The target was a thioredoxin domain-containing protein from Actinomycetes, possibly a single domain of it.

Target sequence: MLYLTSLPELQSAVARQTALVVGCYSDWCPASSQSKPVFERVAAAHQHWACFAKVRTDESPDIAGVLSVTAIPSFYVFRTGRLLDTLRGSVPEARLIDWIRRNLRENAQQQHIA

Starting nanobody, numbered sequentially along the chain: EVQLQESGGGLVQAGGSLRLSCAASGRTDGILYMGWFRQAPGKEREFVAEIYWVDGITYYADSVKGRFTISRDNAKNTVYLQMNSLKPEDTAVYYCAARVISKIRGDYWGQGTQVTVSS

A model of the two together, with the target as the first chain:
Amino acid sequence: MLYLTSLPELQSAVARQTALVVGCYSDWCPASSQSKPVFERVAAAHQHWACFAKVRTDESPDIAGVLSVTAIPSFYVFRTGRLLDTLRGSVPEARLIDWIRRNLRENAQQQHIA
Amino acid sequence: EVQLQESGGGLVQAGGSLRLSCAASGRTDGILYMGWFRQAPGKEREFVAEIYWVDGITYYADSVKGRFTISRDNAKNTVYLQMNSLKPEDTAVYYCAARVISKIRGDYWGQGTQVTVSS
């Protein structure tokens, strides 16, 4: 699991990873803090699907700005440098897994800039 | 929102050179990479070159390797395409494109600049 603290780190991860899932959270928000263990379990169980990364939005306002984070927790799925979808709010583990799998399956293999 | 503006196209004799520029404006802080595509009449748009924004790594289509060089000026949010040893088959509209972190399922494109290589 990557821990991203700066915009250059995010840019490099999105650009270099075939598939990347980013979880945005804050320790100041109870819903976000409760969702963090769920995201970490999903990441540990599904490392072969994608690289997983987490971001503290209170620590990295530059990342939060670029991703247009309007709610926490929130999740972002990328494939080959392309943002495929966003998911906002706390969700059950099974919904998070299904959302990731569906997006990565439906958007298999794209060239760099289309 | 990102806007891309190409410049530097024109008419040149075979064997000549041109330098294309593409300036990005708007919300440019999330650019992942920028690049060039070209489209000749009646043909599909094809990849020419791209440059990764943070580390500067470049990739080229086989048809332009050794002749074209992509570069960037991060301070100006501008990419360049130096085109040398031009051939008539390089004649096309050249489009600048940018992939930006925040754009769901798409890229930003310029309006294109015409390059015409006469024999």
């Amino acid at each position: 699991m990557l821990y991203l603290t700066s915009l250059p780190e995010l840019q490099s991860a999105v650009a270099r990873q075939t598939a990347l899932v980013v979880g945005c959270y804050s320790d100041w928000c109870p819903a976000s803090s409760q969702s963090k263990p769920v995201f970490e379990r999903v990441a540990a169980a599904h490392q072969h699907w994608a690289c997983f990364a987490k971001v503290r939005t209170d620590e990295s306002p530059d990342i939060a700005g670029v991703l247009s984070v309007t709610a926490i927790p929130s999740f972002y799925v990328f494939r080959t440098g392309r943002l495929l979808d966003t998911l906002r709010g706390s969700v059950p583990e099974a919904r998070l897994i299904d959302w990731i799998r569906r997006n990565l399956r439906e958007n298999a293999q794209q060239q760099h800039i289309a | 929102e990102v806007q891309l503006q190409e410049s530097g196209g024109g008419l040149v004799q075979a064997g000549g050179s041109l330098r294309l520029s593409c300036a990005a404006s708007g919300r440019t802080d999330g650019i992942l990479y920028m690049g060039w595509f070209r489209q000749a009449p009646g043909k599909e748009r094809e990849f020419v070159a791209e440059i990764y924004w943070v580390d500067g790594i470049t990739y080229y289509a086989d048809s332009v390797k050794g002749r074209f060089t992509i570069s960037r000026d991060n301070a100006k949010n501008t990419v360049y395409l130096q085109m040398n040893s031009l051939k008539p088959e390089d004649t096309a509209v050249y489009y600048c494109a940018a992939r930006v972190i925040s754009k769901i399922r798409g890229d930003y494109w310029g309006q294109g600049t015409q390059v015409t290589v006469s024999s």

All structures and outcomes below came from computational prediction, and none was confirmed by experiment.

The first round made the replacement Ile104→Leu in the nanobody's CDR3, and in silico affinity improved over the starting design. Isoleucine had packed against the target's Leu83, whereas leucine also reached neighboring Leu84. Wider coverage of this hydrophobic strand probably outweighed the loss of a salt bridge between the binder's Asp107 and the target's Arg82. This variant became the parent sequence.

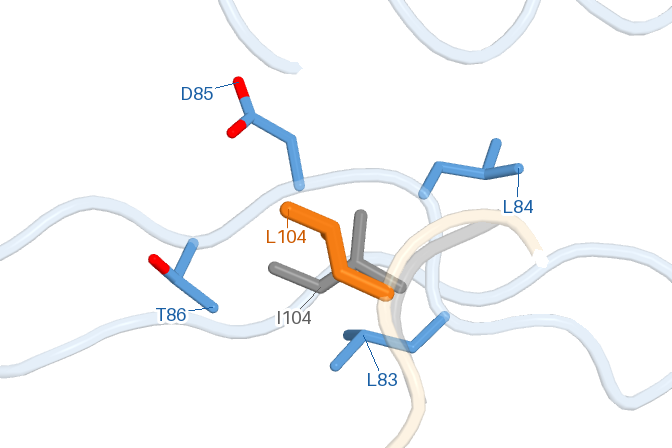
Ile104→Leu beside target Leu83 and Leu84, with the old side chain gray, the new one orange and target residues blue. Dashes in these pictures mark polar contacts in a single prediction; the text follows the consensus of the predictions, so the two can differ.

Next came Arg27→Tyr/Asp29→Gly/Ile31→Tyr/Leu32→Tyr in CDR1, and predicted affinity worsened sharply. In the parent, Arg27 had hydrogen-bonded to the backbone of target Gly65, Asp29 had rested on Val66, Ile31's backbone had bonded to Gln11, and Leu32 had packed against Gln11, Val14 and Gly81. The variant could not be docked with confidence, and no single replacement could be blamed.

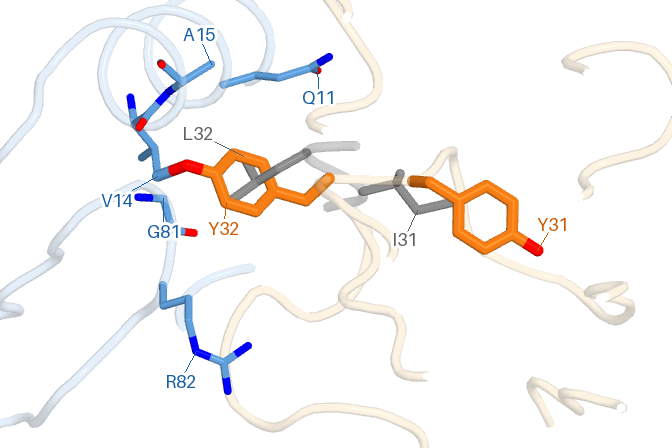
Leu32→Tyr and Ile31→Tyr with target Gln11, Val14, Ala15 and Gly81.

For Asp29→Tyr/Tyr33→Arg/Ile101→Arg/Leu104→Lys, spanning CDR1 and CDR3, the model expected binding to fall steeply, and it found no reliable placement. The binder's Ile101 had nestled among the target's Leu10, Gln11, Val66 and Phe78. Putting charges there and at position 104, both against largely nonpolar surfaces, was plausibly costly, although the replacements were not tested separately.

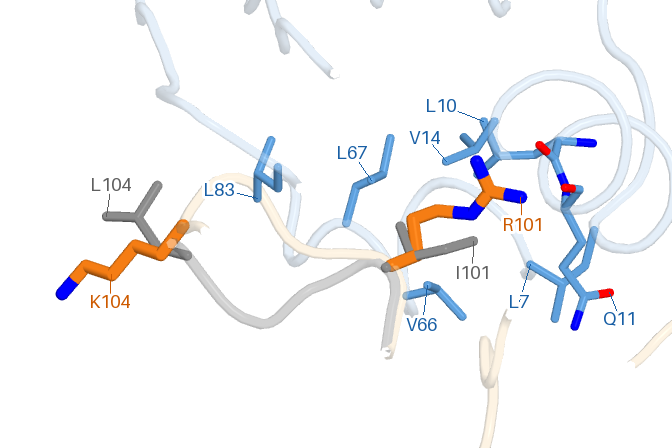
Ile101→Arg and Leu104→Lys laid onto the parent's pose, near target Leu10, Val66 and Leu83.

Applied to the parent sequence, Tyr52→Trp in CDR2 was predicted to be binding-neutral. The larger ring kept tyrosine's contact with target Ala15 and added His112. Elsewhere, the binder's Asp107 regained its salt bridge while its Arg99 left target Gly81. These shifts brought no net benefit, and the parent was kept.

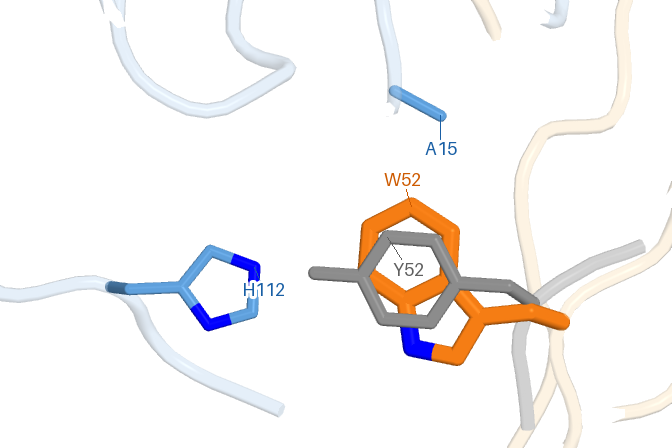
Tyr52→Trp with target Ala15 and His112.

The Trp53→His variant's computed affinity was on par with the parent's. Either ring at this CDR2 position only grazed the target's Gln11, so there was apparently little to lose or gain.

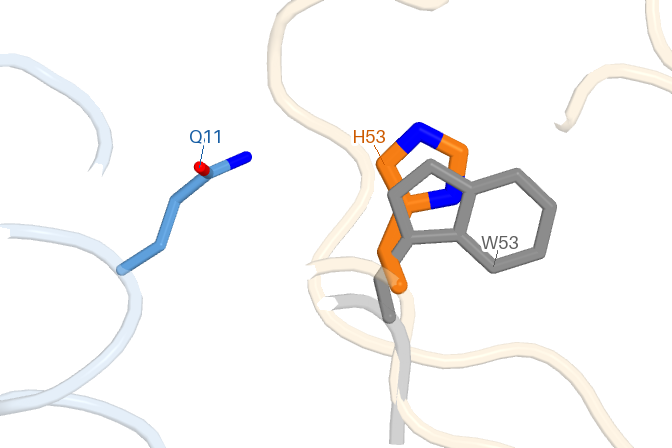
Trp53→His near target Gln11.

With Arg27→Leu/Val54→Leu/Ile101→Ser/Arg105→Asp, touching all three CDRs, modelled affinity dropped heavily and the binding mode became uncertain. Serine would leave Ile101's hydrophobic site underfilled, and aspartate would shorten and reverse the charge of Arg105, which had lain along target Leu84 and hydrogen-bonded to Asn107. Either could have hurt, as could altering the contacts of binder Arg27 with Gly65 or Val54 with Gln11.

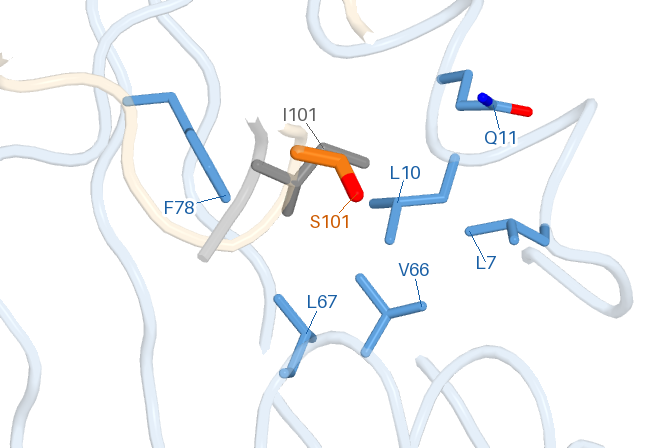
Ile101→Ser overlaid on the parent's pose, among target Leu10, Gln11, Val66 and Phe78.

For Gly106→Tyr in CDR3, binding was expected to fall a long way. Glycine had only brushed the target's Arg82, and the variant gave no trustworthy complex. Lost contacts could hardly explain this, but the loop may have needed glycine's small size or backbone freedom.

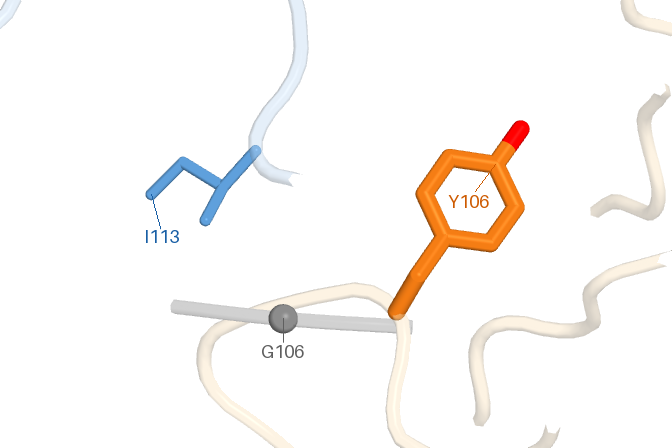
Gly106→Tyr with target Ile113.

One position further along, Asp107→Trp strongly disfavored binding in the prediction, again leaving the docking unresolved. In this parent the aspartate made only a glancing contact with target Ala114, so the problem may have been fitting a bulky ring beside the target's C-terminal tail.

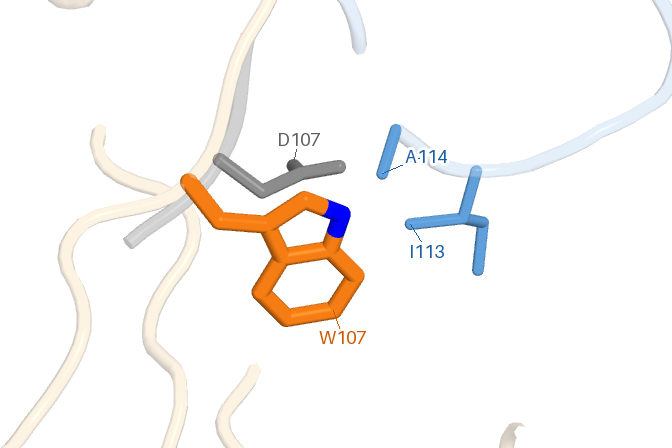
Asp107→Trp beside target Ile113 and Ala114.

In silico, Tyr52→Gln left affinity about level with the parent's. Glutamine gave up the packing on target Ala15 and found no stable partner, which suggested that this contact mattered little at that stage.

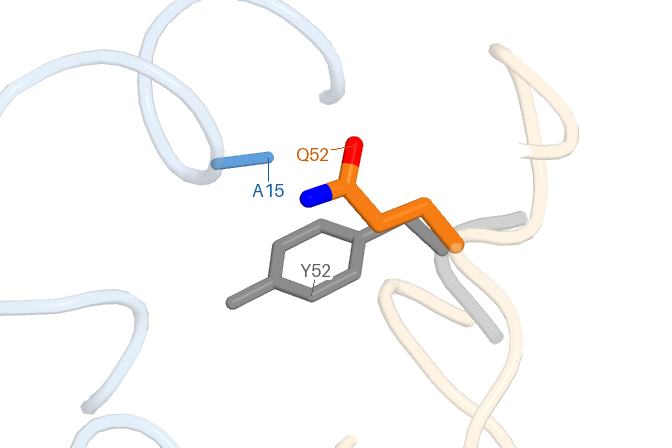
Tyr52→Gln near target Ala15.

The next round tried Lys103→Val in CDR3, and predicted affinity worsened. Both side chains made only marginal contact with the target's Leu83, so the contacts did not explain the decline.

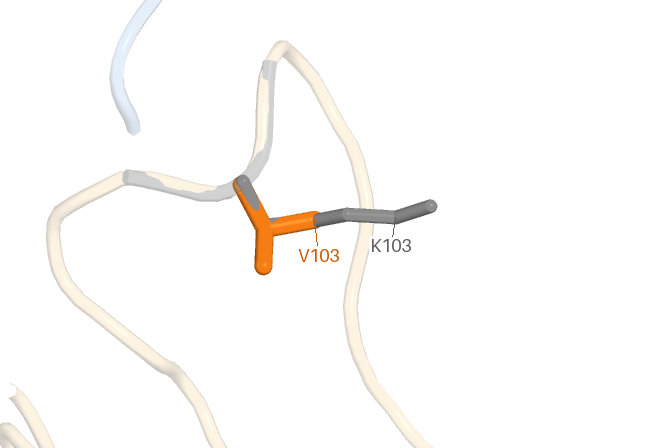
Lys103→Val, with no target residue close enough to be drawn.

For Ile31→Lys in CDR1, the model expected much weaker binding and settled on no convincing arrangement. Isoleucine had bonded to target Gln11 through its backbone, which lysine could in principle also do. The side chain may therefore have mattered indirectly, by supporting the loop's shape.

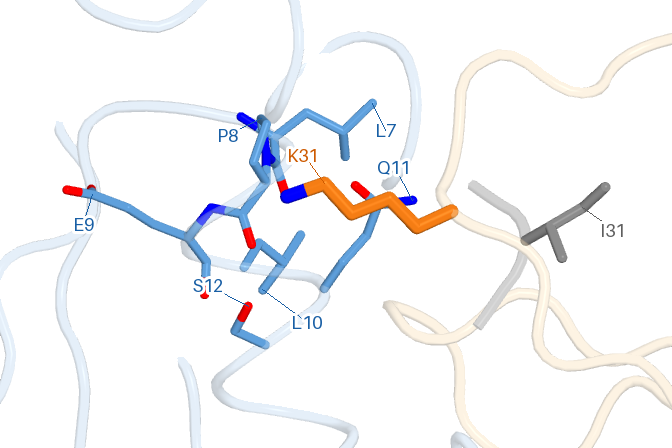
Ile31→Lys superimposed on the parent's pose, beside target Leu7, Pro8 and Gln11.

Applied to the parent sequence, Tyr33→Lys in CDR1 was predicted to favor binding. Tyrosine had skimmed the target's Thr80 and Ile113, whereas lysine packed against Ile113, presumably using its flexible hydrocarbon stem. The binder's Asp107 also gained a hydrogen bond to the backbone of Ala114, its Leu32 traded Gln11 for Ala15, and its Arg99 lost Gly81. A better fit to the target's tail may have explained the gain, and Lys33 was carried forward.

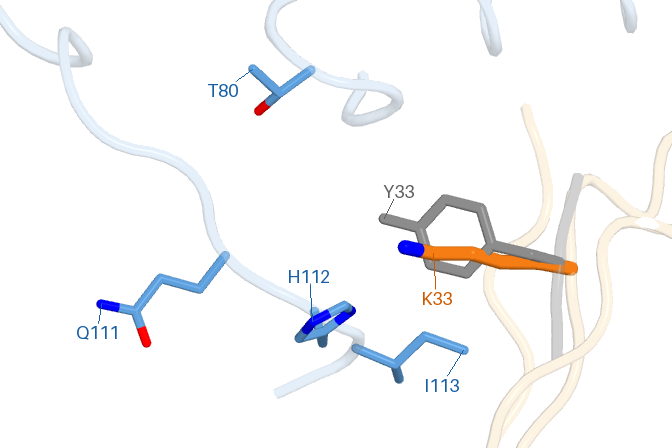
Tyr33→Lys with target Thr80, His112 and Ile113.

The computed affinity of the Tyr52→His variant declined relative to this new parent. Histidine lost the contact with target Ala15, as did the binder's Leu32, which returned to Gln11, while Ile101 slipped off Val14. Because glutamine had been tolerated in the earlier parent, the cost may have come from this wider rearrangement.

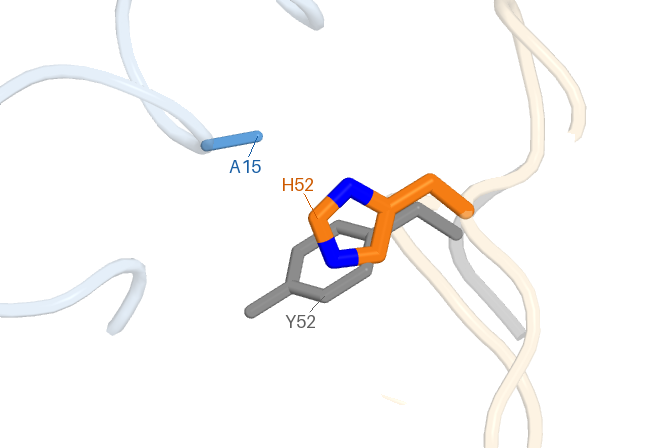
Tyr52→His near target Ala15.

With Ser102→Asn in CDR3, predicted affinity was maintained. Serine had lightly touched target Val66 and Leu83, while asparagine hydrogen-bonded to the Val66 backbone, and binder Arg105 gained a salt bridge to Glu106. New polar bonds often do little more than replace bonds to water, which may be why they added nothing here. Serine stayed.

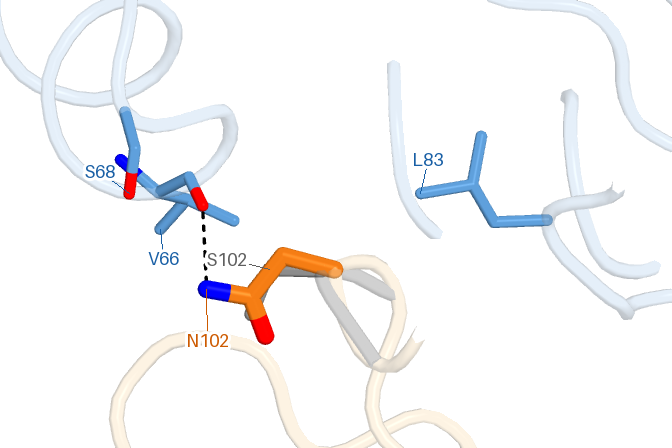
Ser102→Asn with target Val66, Ser68 and Leu83.

For Leu32→His in CDR1, binding was expected to fall drastically, and no dependable complex emerged. Leucine had sat against the target's Val14, Ala15 and Gly81. That nonpolar patch probably suited an aliphatic side chain far better than a flat, polar ring.

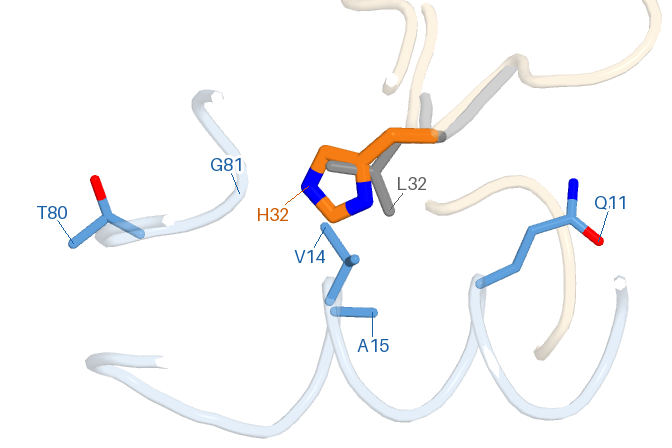
Leu32→His among target Val14, Ala15 and Gly81.

Also in CDR1, Asp29→Leu favored binding in the model. Aspartate had packed against target Val66, yet leucine only grazed Val66 and Leu7, so closer packing was not the explanation. Removing a charge from beside these hydrophobic residues may have been enough. Leu29 joined the parent sequence.

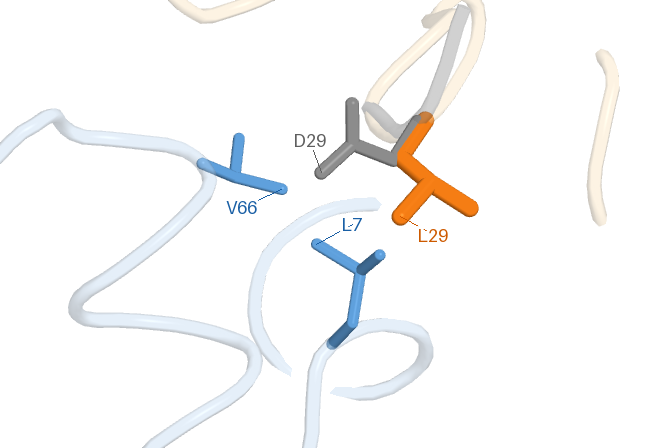
Asp29→Leu near target Leu7 and Val66.

Tyr52→Trp was then tried in the updated parent, and in silico affinity declined. Tryptophan still packed on target Ala15 but no longer reached His112, and the binder's Leu32 shifted from Ala15 to Gln11. That shift had also accompanied histidine at position 52, hinting at a shared cause. A replacement that was neutral in one background had become a liability in another.

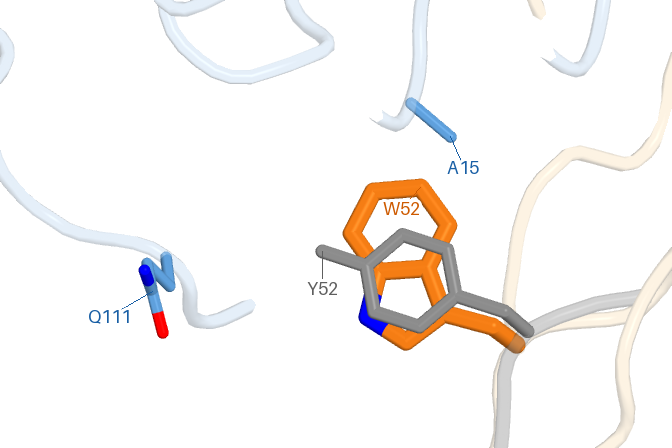
Tyr52→Trp with target Ala15 and Gln111.

With Asp107→Phe, predicted affinity was far worse. By now the aspartate formed a salt bridge with target Arg82, packed on Ile113 and hydrogen-bonded to the Ala114 backbone. Phenylalanine merely brushed His112 and Ile113, and the binder's Arg99 and Arg105 lost hydrogen bonds to Thr80 and Asn103, respectively. Together with the tryptophan result, this suggested that aromatic bulk fitted poorly where a small acid could join a polar network.

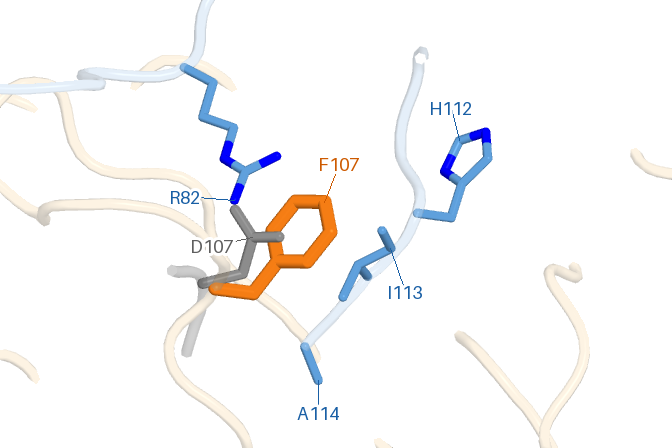
Asp107→Phe with target Arg82, His112, Ile113 and Ala114.

For Gly35→Asp/Trp53→Phe/Lys103→Tyr/Leu104→Val, spread over the three CDRs, the model expected binding to rise. Neither Asp35 nor Phe53 held a steady contact, and Tyr103, like lysine, only skimmed target Leu83. Val104 kept Leu83 but gave up Leu84 and Asp85. Elsewhere, the binder's Leu29 settled onto Leu7 and Val66 and its Leu32 added Gln11, while Ile31 lost its bond to Gln11 and Ile101 left Val14. The benefit may have been indirect, through a reseated CDR1, and no one replacement could be credited. All four were kept.

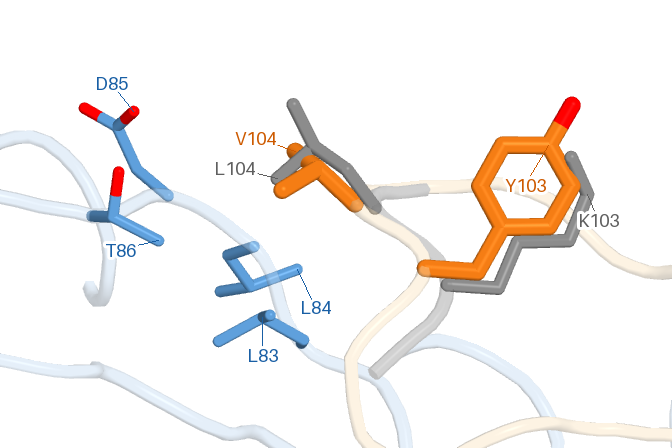
Leu104→Val and Lys103→Tyr beside target Leu83, Leu84 and Asp85.

That variant was the best overall, with a confidently modelled interface and far better predicted binding than the starting nanobody. Relative to the start, it carried Asp29→Leu/Tyr33→Lys/Gly35→Asp/Trp53→Phe/Lys103→Tyr/Ile104→Val.

Final sequence: EVQLQESGGGLVQAGGSLRLSCAASGRTLGILKMDWFRQAPGKEREFVAEIYFVDGITYYADSVKGRFTISRDNAKNTVYLQMNSLKPEDTAVYYCAARVISYVRGDYWGQGTQVTVSS

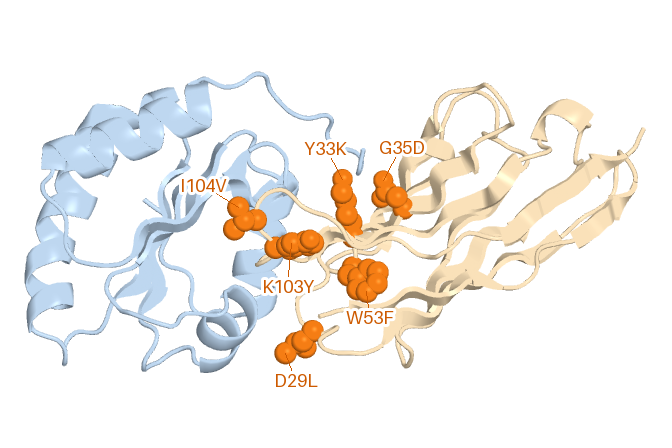
The final complex, with the target pale blue, the binder pale orange and side chains that differ from the start as orange spheres.

For this target, the predictions favored aliphatic binder side chains on its nonpolar patches: Leu29 against Leu7 and Val66, Leu32 against Val14 and Ala15, Ile101 among Leu10, Val66 and Phe78, and leucine or valine at 104 against Leu83. Polar contacts surrounded these, with binder Arg27 bonding to the Gly65 backbone, Arg105 pairing with the Leu83–Leu84 strand, and Asp55 and Asp107 meeting the target's Arg16 and Arg82. Of these positions, 27, 101 and 105 were changed only in combinations and 55 never, so their importance rested mainly on modelled contacts.

The predictions also preferred lysine to tyrosine at binder position 33 and supported keeping Tyr52 in the later parents, while position 53 tolerated different rings. They argued against aromatic bulk at 106 or 107, histidine at 32, lysine at 31 and valine at 103, and, less directly, against charged or small polar residues at 101.